# Changing a minibinder against a LytTR family regulator

The target is a LytTR family transcriptional regulator from Eubacteriales, and the sequence used may be just one domain of it. Its binding site combines helices, strands and loops, with both greasy and charged side chains. The binder is a three-helix minibinder of 64 residues.

Target: MLSHQLFQCPVFRKASAVSNIQPVFINTDLKLDVNTMRFVRDLLLEYPAGRRMPIRSGRQTVFVNPHSILYVQSQRNRTELVCVDRVISCNIPIGKLAKQLPETFYPLHRDYLVNTLYVLAIRRFEAELISGICIPIPVLTYQQAKQDLQKLIKGE

Starting binder: EEEEAELLREFLEEIRKSDSPNEDFLVLIALIVNEHFRYNGPNRKSIEEFAEQLEREFEELFKQ

A model of the two together, with the target as the first chain:
């Protein structure tokens, strides 16, 4: 079960009480609109095997689909790419990564670059991602970040 | 028409052919789940159950 891997990794370790969602979603093939399916397909096809980003991590080079990255965090001389199934450490400054990553990434905080594809909710002074992790939003930039995120998510 | 089913089938075949099919499959699931629950007060267990149901349905399509 690949979904168990998604929710058993450190990124997806949170769970909450069940609601009766199954009837709404029962025929996902029939309920998913064509535009949503094409959007997801185009995202995954943007980075096929030969076009993945090479990231030097320790002694290895890891090839990463940028659309698998939930967020990037910076810690002094270390940058971590937190992905759906793994965390990749590198020494690339977060500002340099921001220039290489797709336009869905937003600099929510000096130390955080969030992939807006995975923003589930914008709460007061934080953005909640699909994994349940919450990224802090500085008080002084909160209103601008909220407006920018709402445009990125709803405008396109 | 069955355009959605054909599109999904083609998509799953592209995922099978990728260098990292499990990672790409998780991305697919995560994106679909996020679009479904965006702006709803999230119920984390419902999110996990929805993701598991979606995976089962997609695996059945793989068998065909």
């Amino acid at each position: 079960m690949l979904s168990h891997q998604l929710f058993q990794c450190p990124v997806f370790r949170k769970a909450s009480a069940v609601s009766n969602i199954q009837p709404v979603f029962i025929n996902t093939d029939l309920k998913l609109d064509v535009n949503t399916m094409r959007f997801v397909r185009d995202l995954l096809l943007e980075y096929p095997a030969g076009r993945r980003m090479p990231i030097r991590s320790g002694r290895q080079t890891v090839f990463v689909n940028p659309h698998s990255i939930l967020y990037v965090q910076s810690q002094r001389n270390r940058t971590e790419l937190v992905c759906v199934d793994r965390v990749i450490s590198c020494n690339i400054p977060i500002g340099k990564l921001a220039k290489q990553l797709p336009e869905t990434f937003y600099p929510l905080h000096r130390d955080y670059l969030v992939n807006t594809l995975y923003v589930l909710a914008i709460r007061r002074f934080e953005a909640e991602l699909i994994s349940g992790i919450c990224i802090p939003i500085p008080v002084l930039t909160y209103q601008q970040a909220k407006q920018d995120l709402q445009k990125l998510i709803k405008g396109e | 028409e069955e355009e959605e089913a054909e599109l999904l089938r083609e998509f799953l075949e592209e995922i099978r052919k990728s260098d990292s099919p499990n990672e790409d499959f998780l991305v697919l699931i995560a994106l679909i789940v996020n679009e479904h629950f965006r702006y709803n007060g999230p119920n984390r267990k419902s999110i996990e159950e929805f993701a598991e149901q979606l995976e089962r349905e997609f695996e059945e399509l793989f068998k065909q």

All structures and outcomes here are model predictions, and experiments might show something different. Each trial changes the binder and compares the result with the baseline, the best design up to that point.

## Trial 1: E23→A

Is E23→A, in helix 2, bad news for binding?

Prediction: Yes, binding suffers badly. Binder E23 forms a hydrogen bond with target S68 and a salt bridge with target R86, although it also lies near the like-charged target D85. Alanine can make neither bond, and the variant cannot be placed on the target with confidence. The glutamate probably serves as a polar anchor, and it stays.

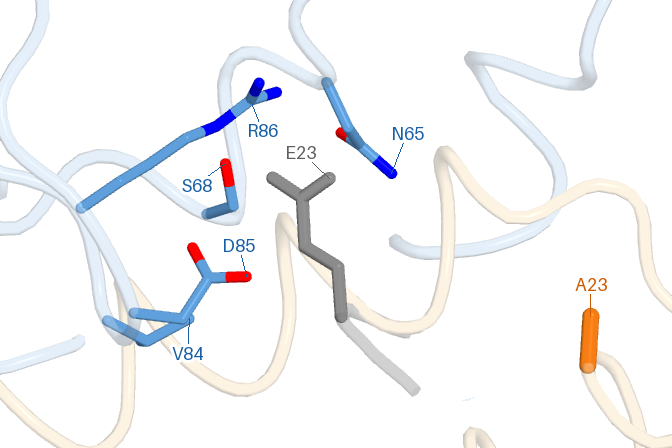
E23→A laid onto the earlier design's pose near target S68, D85 and R86, with the old side chain gray, the new one orange and target residues blue. Only one of the repeated predictions is pictured each time, with dashes for its possible hydrogen bonds; the description keeps to bonds found in a majority of the models.

## Trial 2: E35→R

Is the effect of E35→R, in helix 2, positive, negative or null?

Prediction: Positive. The glutamate has no steady partner on the target. Arginine hydrogen-bonds to target T36, lies against T36 and F39, and forms a salt bridge with target E156. Its long stem and positive tip seem to suit a patch that is part aromatic and part acidic. R35 joins the baseline.

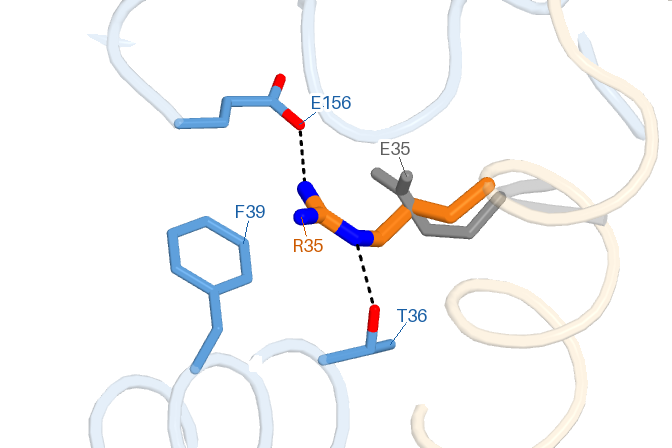
E35→R with target T36, F39 and E156.

## Trial 3: L26→M

How does the helix 2 variant L26→M compare with the baseline in affinity?

Prediction: It matches the baseline closely. Leucine touches target L6 and V84, while methionine touches target V84 and D85. Both are hydrophobic and similar in size, so they probably cover V84 about equally well. The baseline keeps L26.

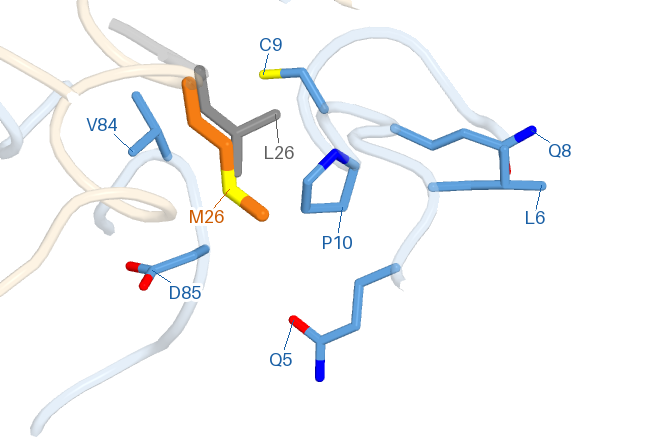
L26→M among target residues including L6, V84 and D85.

## Trial 4: V33→S

Does V33→S, in helix 2, spell trouble for binding?

Prediction: No, binding rises. Valine and serine both touch target I130, so the local contacts do not explain the gain. Elsewhere, binder L7 picks up target V34 and binder L61 picks up target P23. The smaller side chain may let the helices settle a little differently. S33 is carried forward.

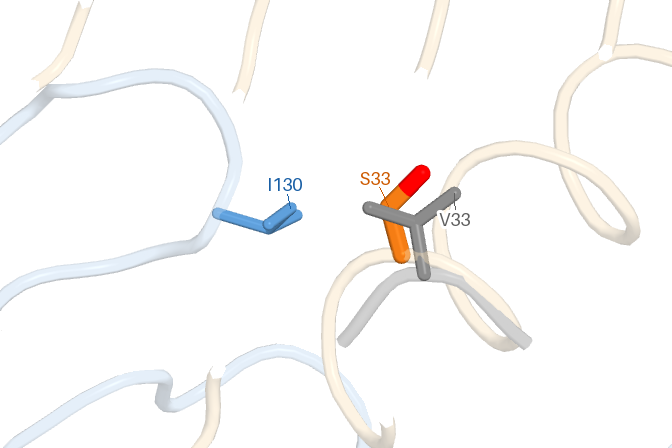
V33→S beside target I130.

## Trial 5: L26→Q

Is the effect of L26→Q on affinity positive, negative or null?

Prediction: Negative. In this baseline, leucine rests against target V84 and D85, whereas glutamine keeps only V84. The binder shifts, gaining salt bridges to target R52 but losing contacts with target V34, L32 and L120. Since methionine is tolerated here, the likely problem is a polar amide set against a greasy valine. L26 stays.

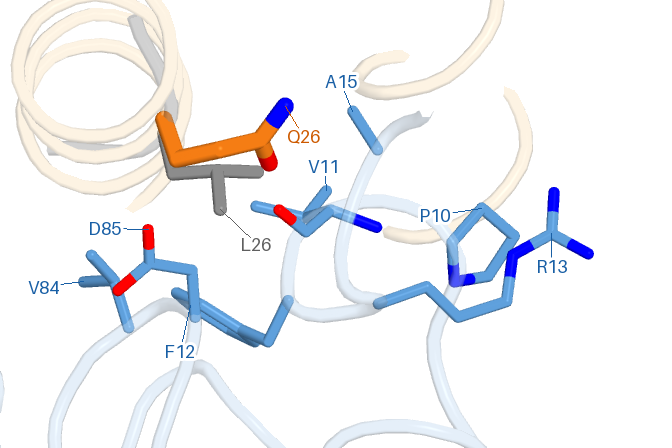
L26→Q with nearby target residues including F12, V84 and D85.

## Trial 6: R35→A

How does the R35→A variant compare with the baseline?

Prediction: It falls far short. Arginine's only steady contact in this baseline is with target T36, and alanine touches target F39 instead. Helix 1 contacts also rearrange, and binder E14 loses its salt bridge with target R41. The local exchange looks small for such a loss, but arginine outranks both glutamate and alanine, suggesting that length and positive charge help here. R35 is retained.

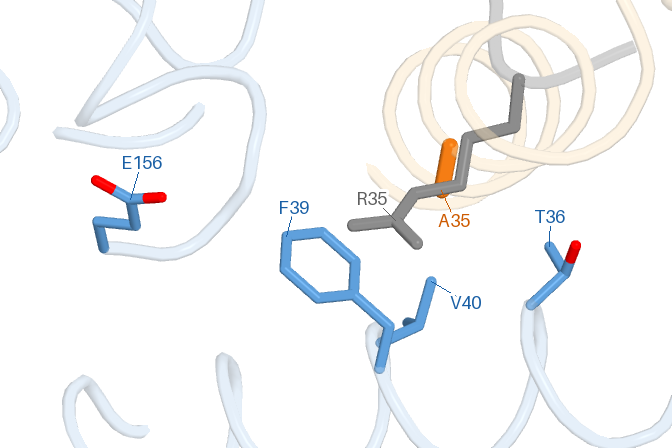
R35→A with target T36, F39, V40 and E156.

## Trial 7: F37→L

Is F37→L, in helix 2, bad news for binding?

Prediction: Yes, binding suffers. Phenylalanine only grazes target L120, and leucine makes fuller contact with it. However, the pose moves, and binder L61 loses target P23 while new contacts form with target L6 and L30. The ring may help hold the binder's shape, though the contacts do not settle the cause. F37 stays.

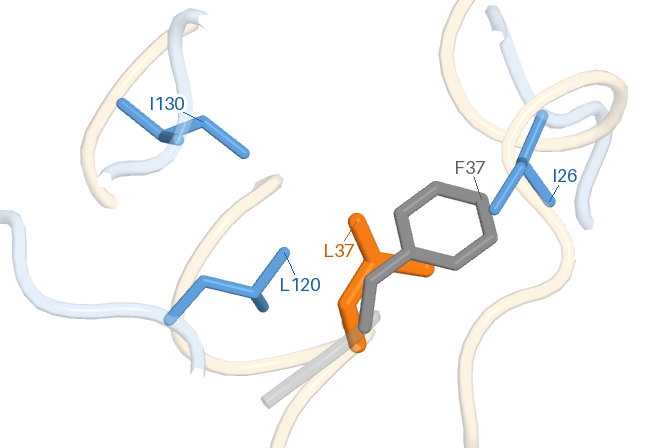
F37→L near target I26, L120 and I130.

## Trial 8: E14→I and V27→T

Is the joint effect of E14→I in helix 1 and V27→T in helix 2 positive, negative or null?

Prediction: Strongly positive. Position 14 trades a salt bridge with target R41 for hydrophobic contact with target L44 and L45. At position 27, valine touches target L44, S68 and V84, while the similarly shaped but more polar threonine keeps only L44. The pose shifts, and binder L7 now meets target R41.

Covering two leucines with isoleucine is a plausible source of the gain, but neither change is tested alone, so the credit belongs to the pair. Both enter the baseline.

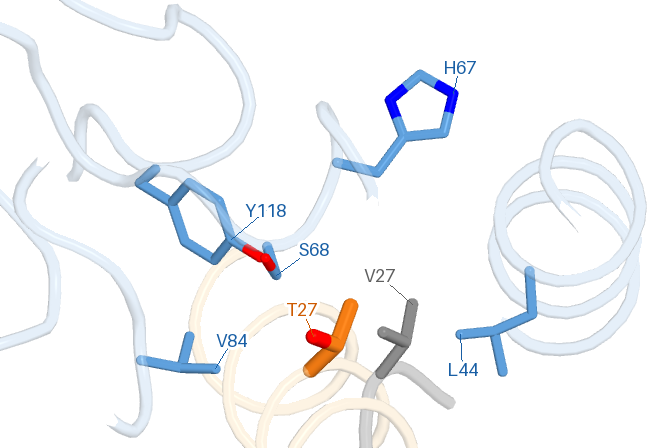
V27→T with target L44, H67, S68, V84 and Y118.

## Trial 9: E52→A

How does the helix 3 variant E52→A compare with the baseline?

Prediction: The two are about level. Binder E52 hydrogen-bonds to target H4 in the starting design, but it has no steady partner in this baseline, and neither does alanine. That probably explains why removing the charge matters so little. E52 is left in place.

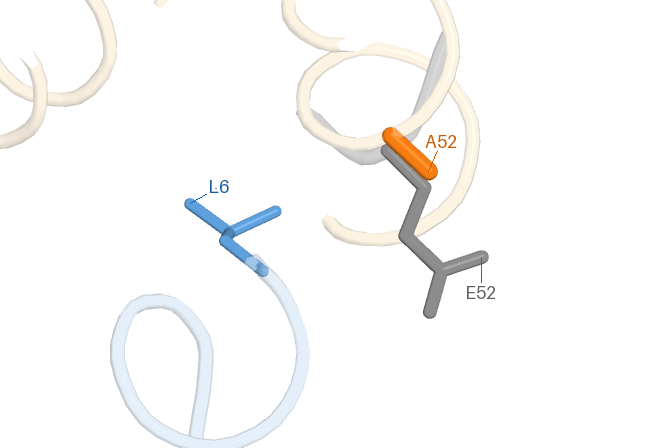
E52→A near target L6.

## Trial 10: R9→K

Does R9→K, in helix 1, spell trouble for binding?

Prediction: Yes, binding weakens. Arginine lies against target P23, whereas lysine finds no lasting contact. The charge is the same, so the difference probably lies in arginine's reach and its flat tip, which can rest on a proline ring. R9 stays.

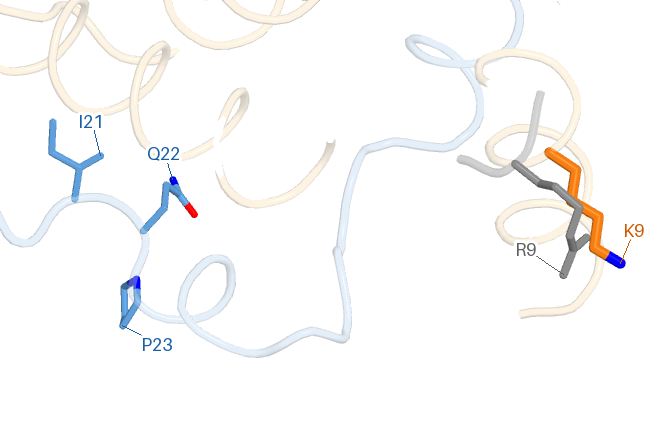
R9→K beside target I21, Q22 and P23.

## Trial 11: R16→K

Is the effect of R16→K, at the end of helix 1, positive, negative or null?

Prediction: Negative. Arginine only brushes target F12, and lysine touches target S16 instead. These contacts offer no clear reason for the decline, but preserving the charge does not appear to be enough. The baseline keeps R16.

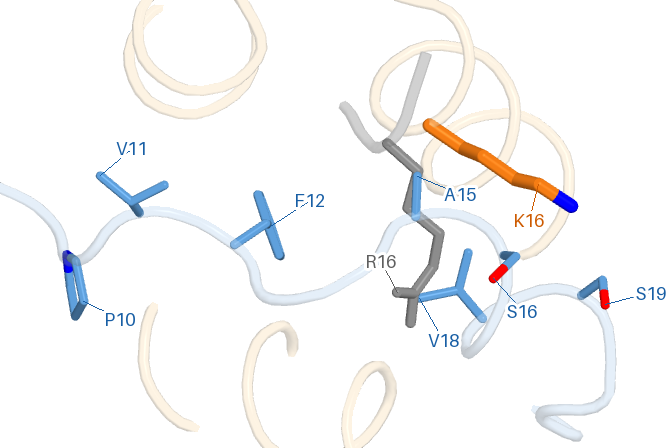
R16→K among target residues including F12 and S16.

## Trial 12: A30→G

How does the helix 2 variant A30→G compare with the baseline?

Prediction: It falls short. Alanine's methyl group sits against target Y118, while glycine only skims target F12, Y118 and I130. The pose shifts, and binder T27 gains target H67. Losing the methyl probably loosens the fit, and glycine also tends to destabilize helices. A30 is retained.

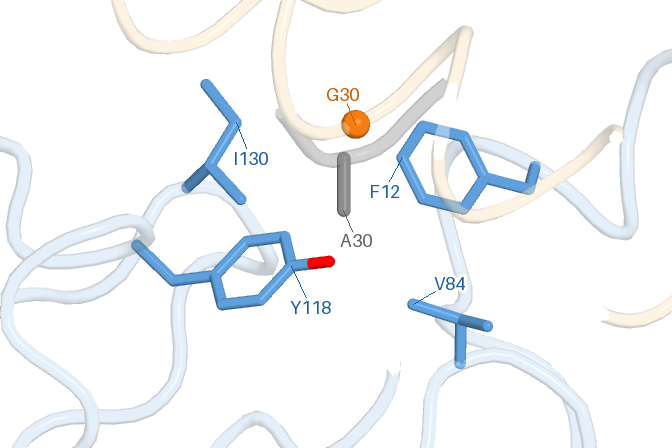
A30→G with target F12, V84, Y118 and I130.

## Trial 13: R16→L and K63→F

Are R16→L in helix 1 and K63→F in helix 3 bad news for binding?

Prediction: Yes, binding drops sharply. Position 16 loses its faint contact with target F12. Position 63, previously without a steady partner, now touches target V11. Meanwhile, binder A5, L8 and L54 lose target Q22, P23 and F25, respectively, which may outweigh the new contacts. The blame cannot be divided between the changes, and neither is kept.

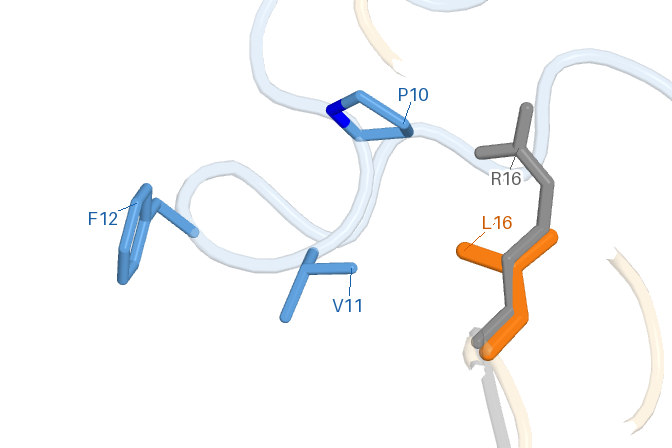
R16→L near target P10, V11 and F12.

## Trial 14: L31→I

Is the effect of L31→I, in helix 2, positive, negative or null?

Prediction: Strongly negative. Leucine nestles among target V40, L43, L117 and Y118. Isoleucine keeps most of these but exchanges L43 for F39, and helix 1 loses contacts with target Q22, P23 and V34. The two side chains are the same size, but isoleucine branches closer to the backbone, so this pocket appears to select for shape. L31 stays.

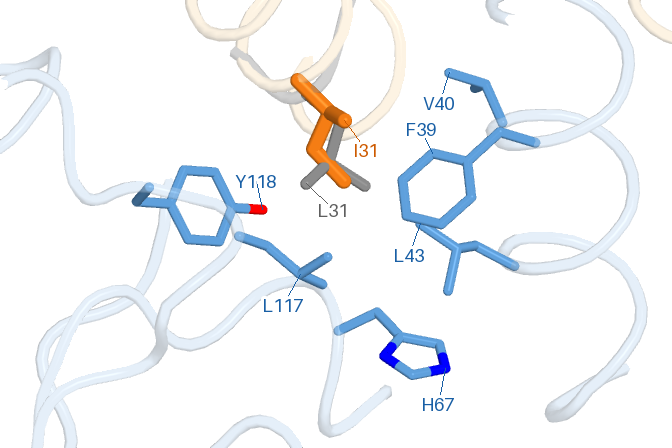
L31→I among target F39, V40, L43, H67, L117 and Y118.

## Trial 15: A5→Y

How does the helix 1 variant A5→Y compare with the baseline?

Prediction: It falls well short. Alanine touches target Q22, but tyrosine has no steady contact. The pose moves, binder L8 loses target P23, and binder E57 loses both target F25 and a hydrogen bond to the backbone of target I26. The bulky ring may keep this target loop from lying close. A5 remains.

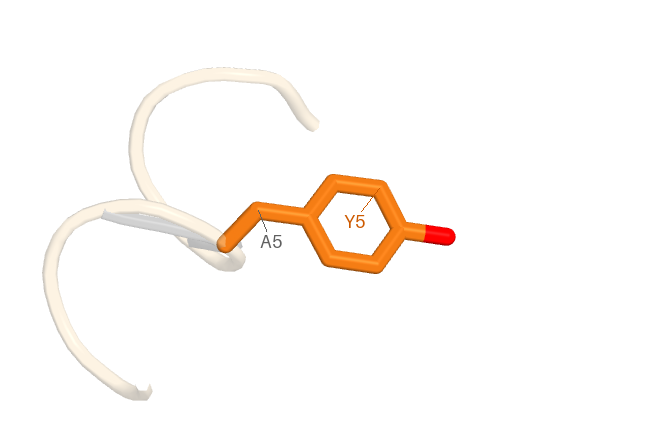
A5→Y with the old binder laid onto the new pose and no target residue close enough to draw.

## Trial 16: S20→A and Q53→R

Do S20→A, in the loop before helix 2, and Q53→R in helix 3 spell trouble for binding?

Prediction: Yes, binding suffers. Serine and alanine both make only glancing contact with target R52. At position 53, arginine keeps glutamine's contact with target L30 and adds a hydrogen bond to the backbone of target D29. The pose shifts, giving binder D19 a salt bridge with target R52, but binder A5 and L8 lose their hold on target Q22, P23 and F25. That loss may outweigh the new bonds, though neither change can be singled out. Both are dropped.

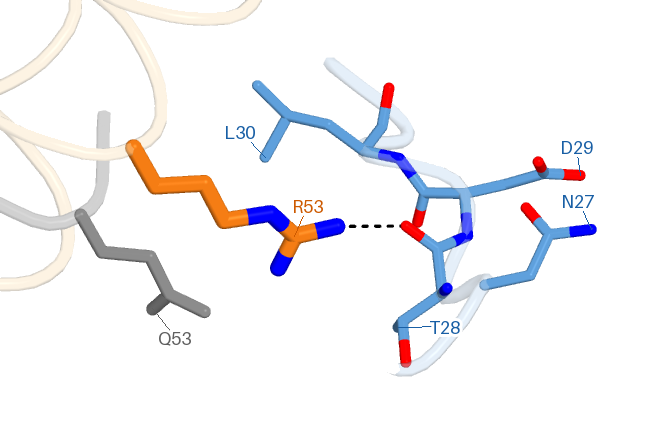
Q53→R beside target N27, T28, D29 and L30.

## The resulting design

The best design comes from trial 8 and carries E14→I, V27→T, V33→S and E35→R. It is predicted to bind far better than the starting design, with a confidently modelled interface.

Final binder: EEEEAELLREFLEIIRKSDSPNEDFLTLIALISNRHFRYNGPNRKSIEEFAEQLEREFEELFKQ

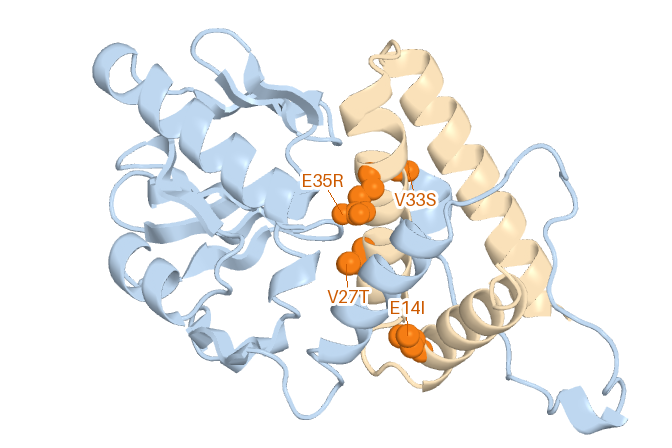
The whole final complex, with the target pale blue, the binder pale orange and the side chains that differ from the start as orange spheres.

## What this target wants from a binder

The predictions favor a closely fitted hydrophobic center on helix 2: leucine at binder position 31 for the target's V40, L43, L117 and Y118 pocket, alanine at 30 against target Y118, and leucine or methionine at 26 over target V84. They also favor serine over valine at 33 and, as a pair, I14 and T27 around target L44.

Around that center, they favor glutamate at 23, facing target S68, R52 and R86, and arginine at 35, facing target T36, F39 and E156. Binder N34 and R38 hydrogen-bond to the target backbone at L117 and V119, but go untested.

On helix 1, a small residue at 5 and arginine at 9 appear to suit the target's Q22 and P23, and several poorer variants lose contact with that loop. R16 and F37 are also preferred, for less clear reasons, while position 52 tolerates alanine.

The predictions argue against trimming positions 23, 30 or 35, placing a polar amide at 26, or adding bulk at 5. Even conservative swaps deserve caution, since isoleucine at 31, lysine at 9 and lysine at 16 each lower predicted binding.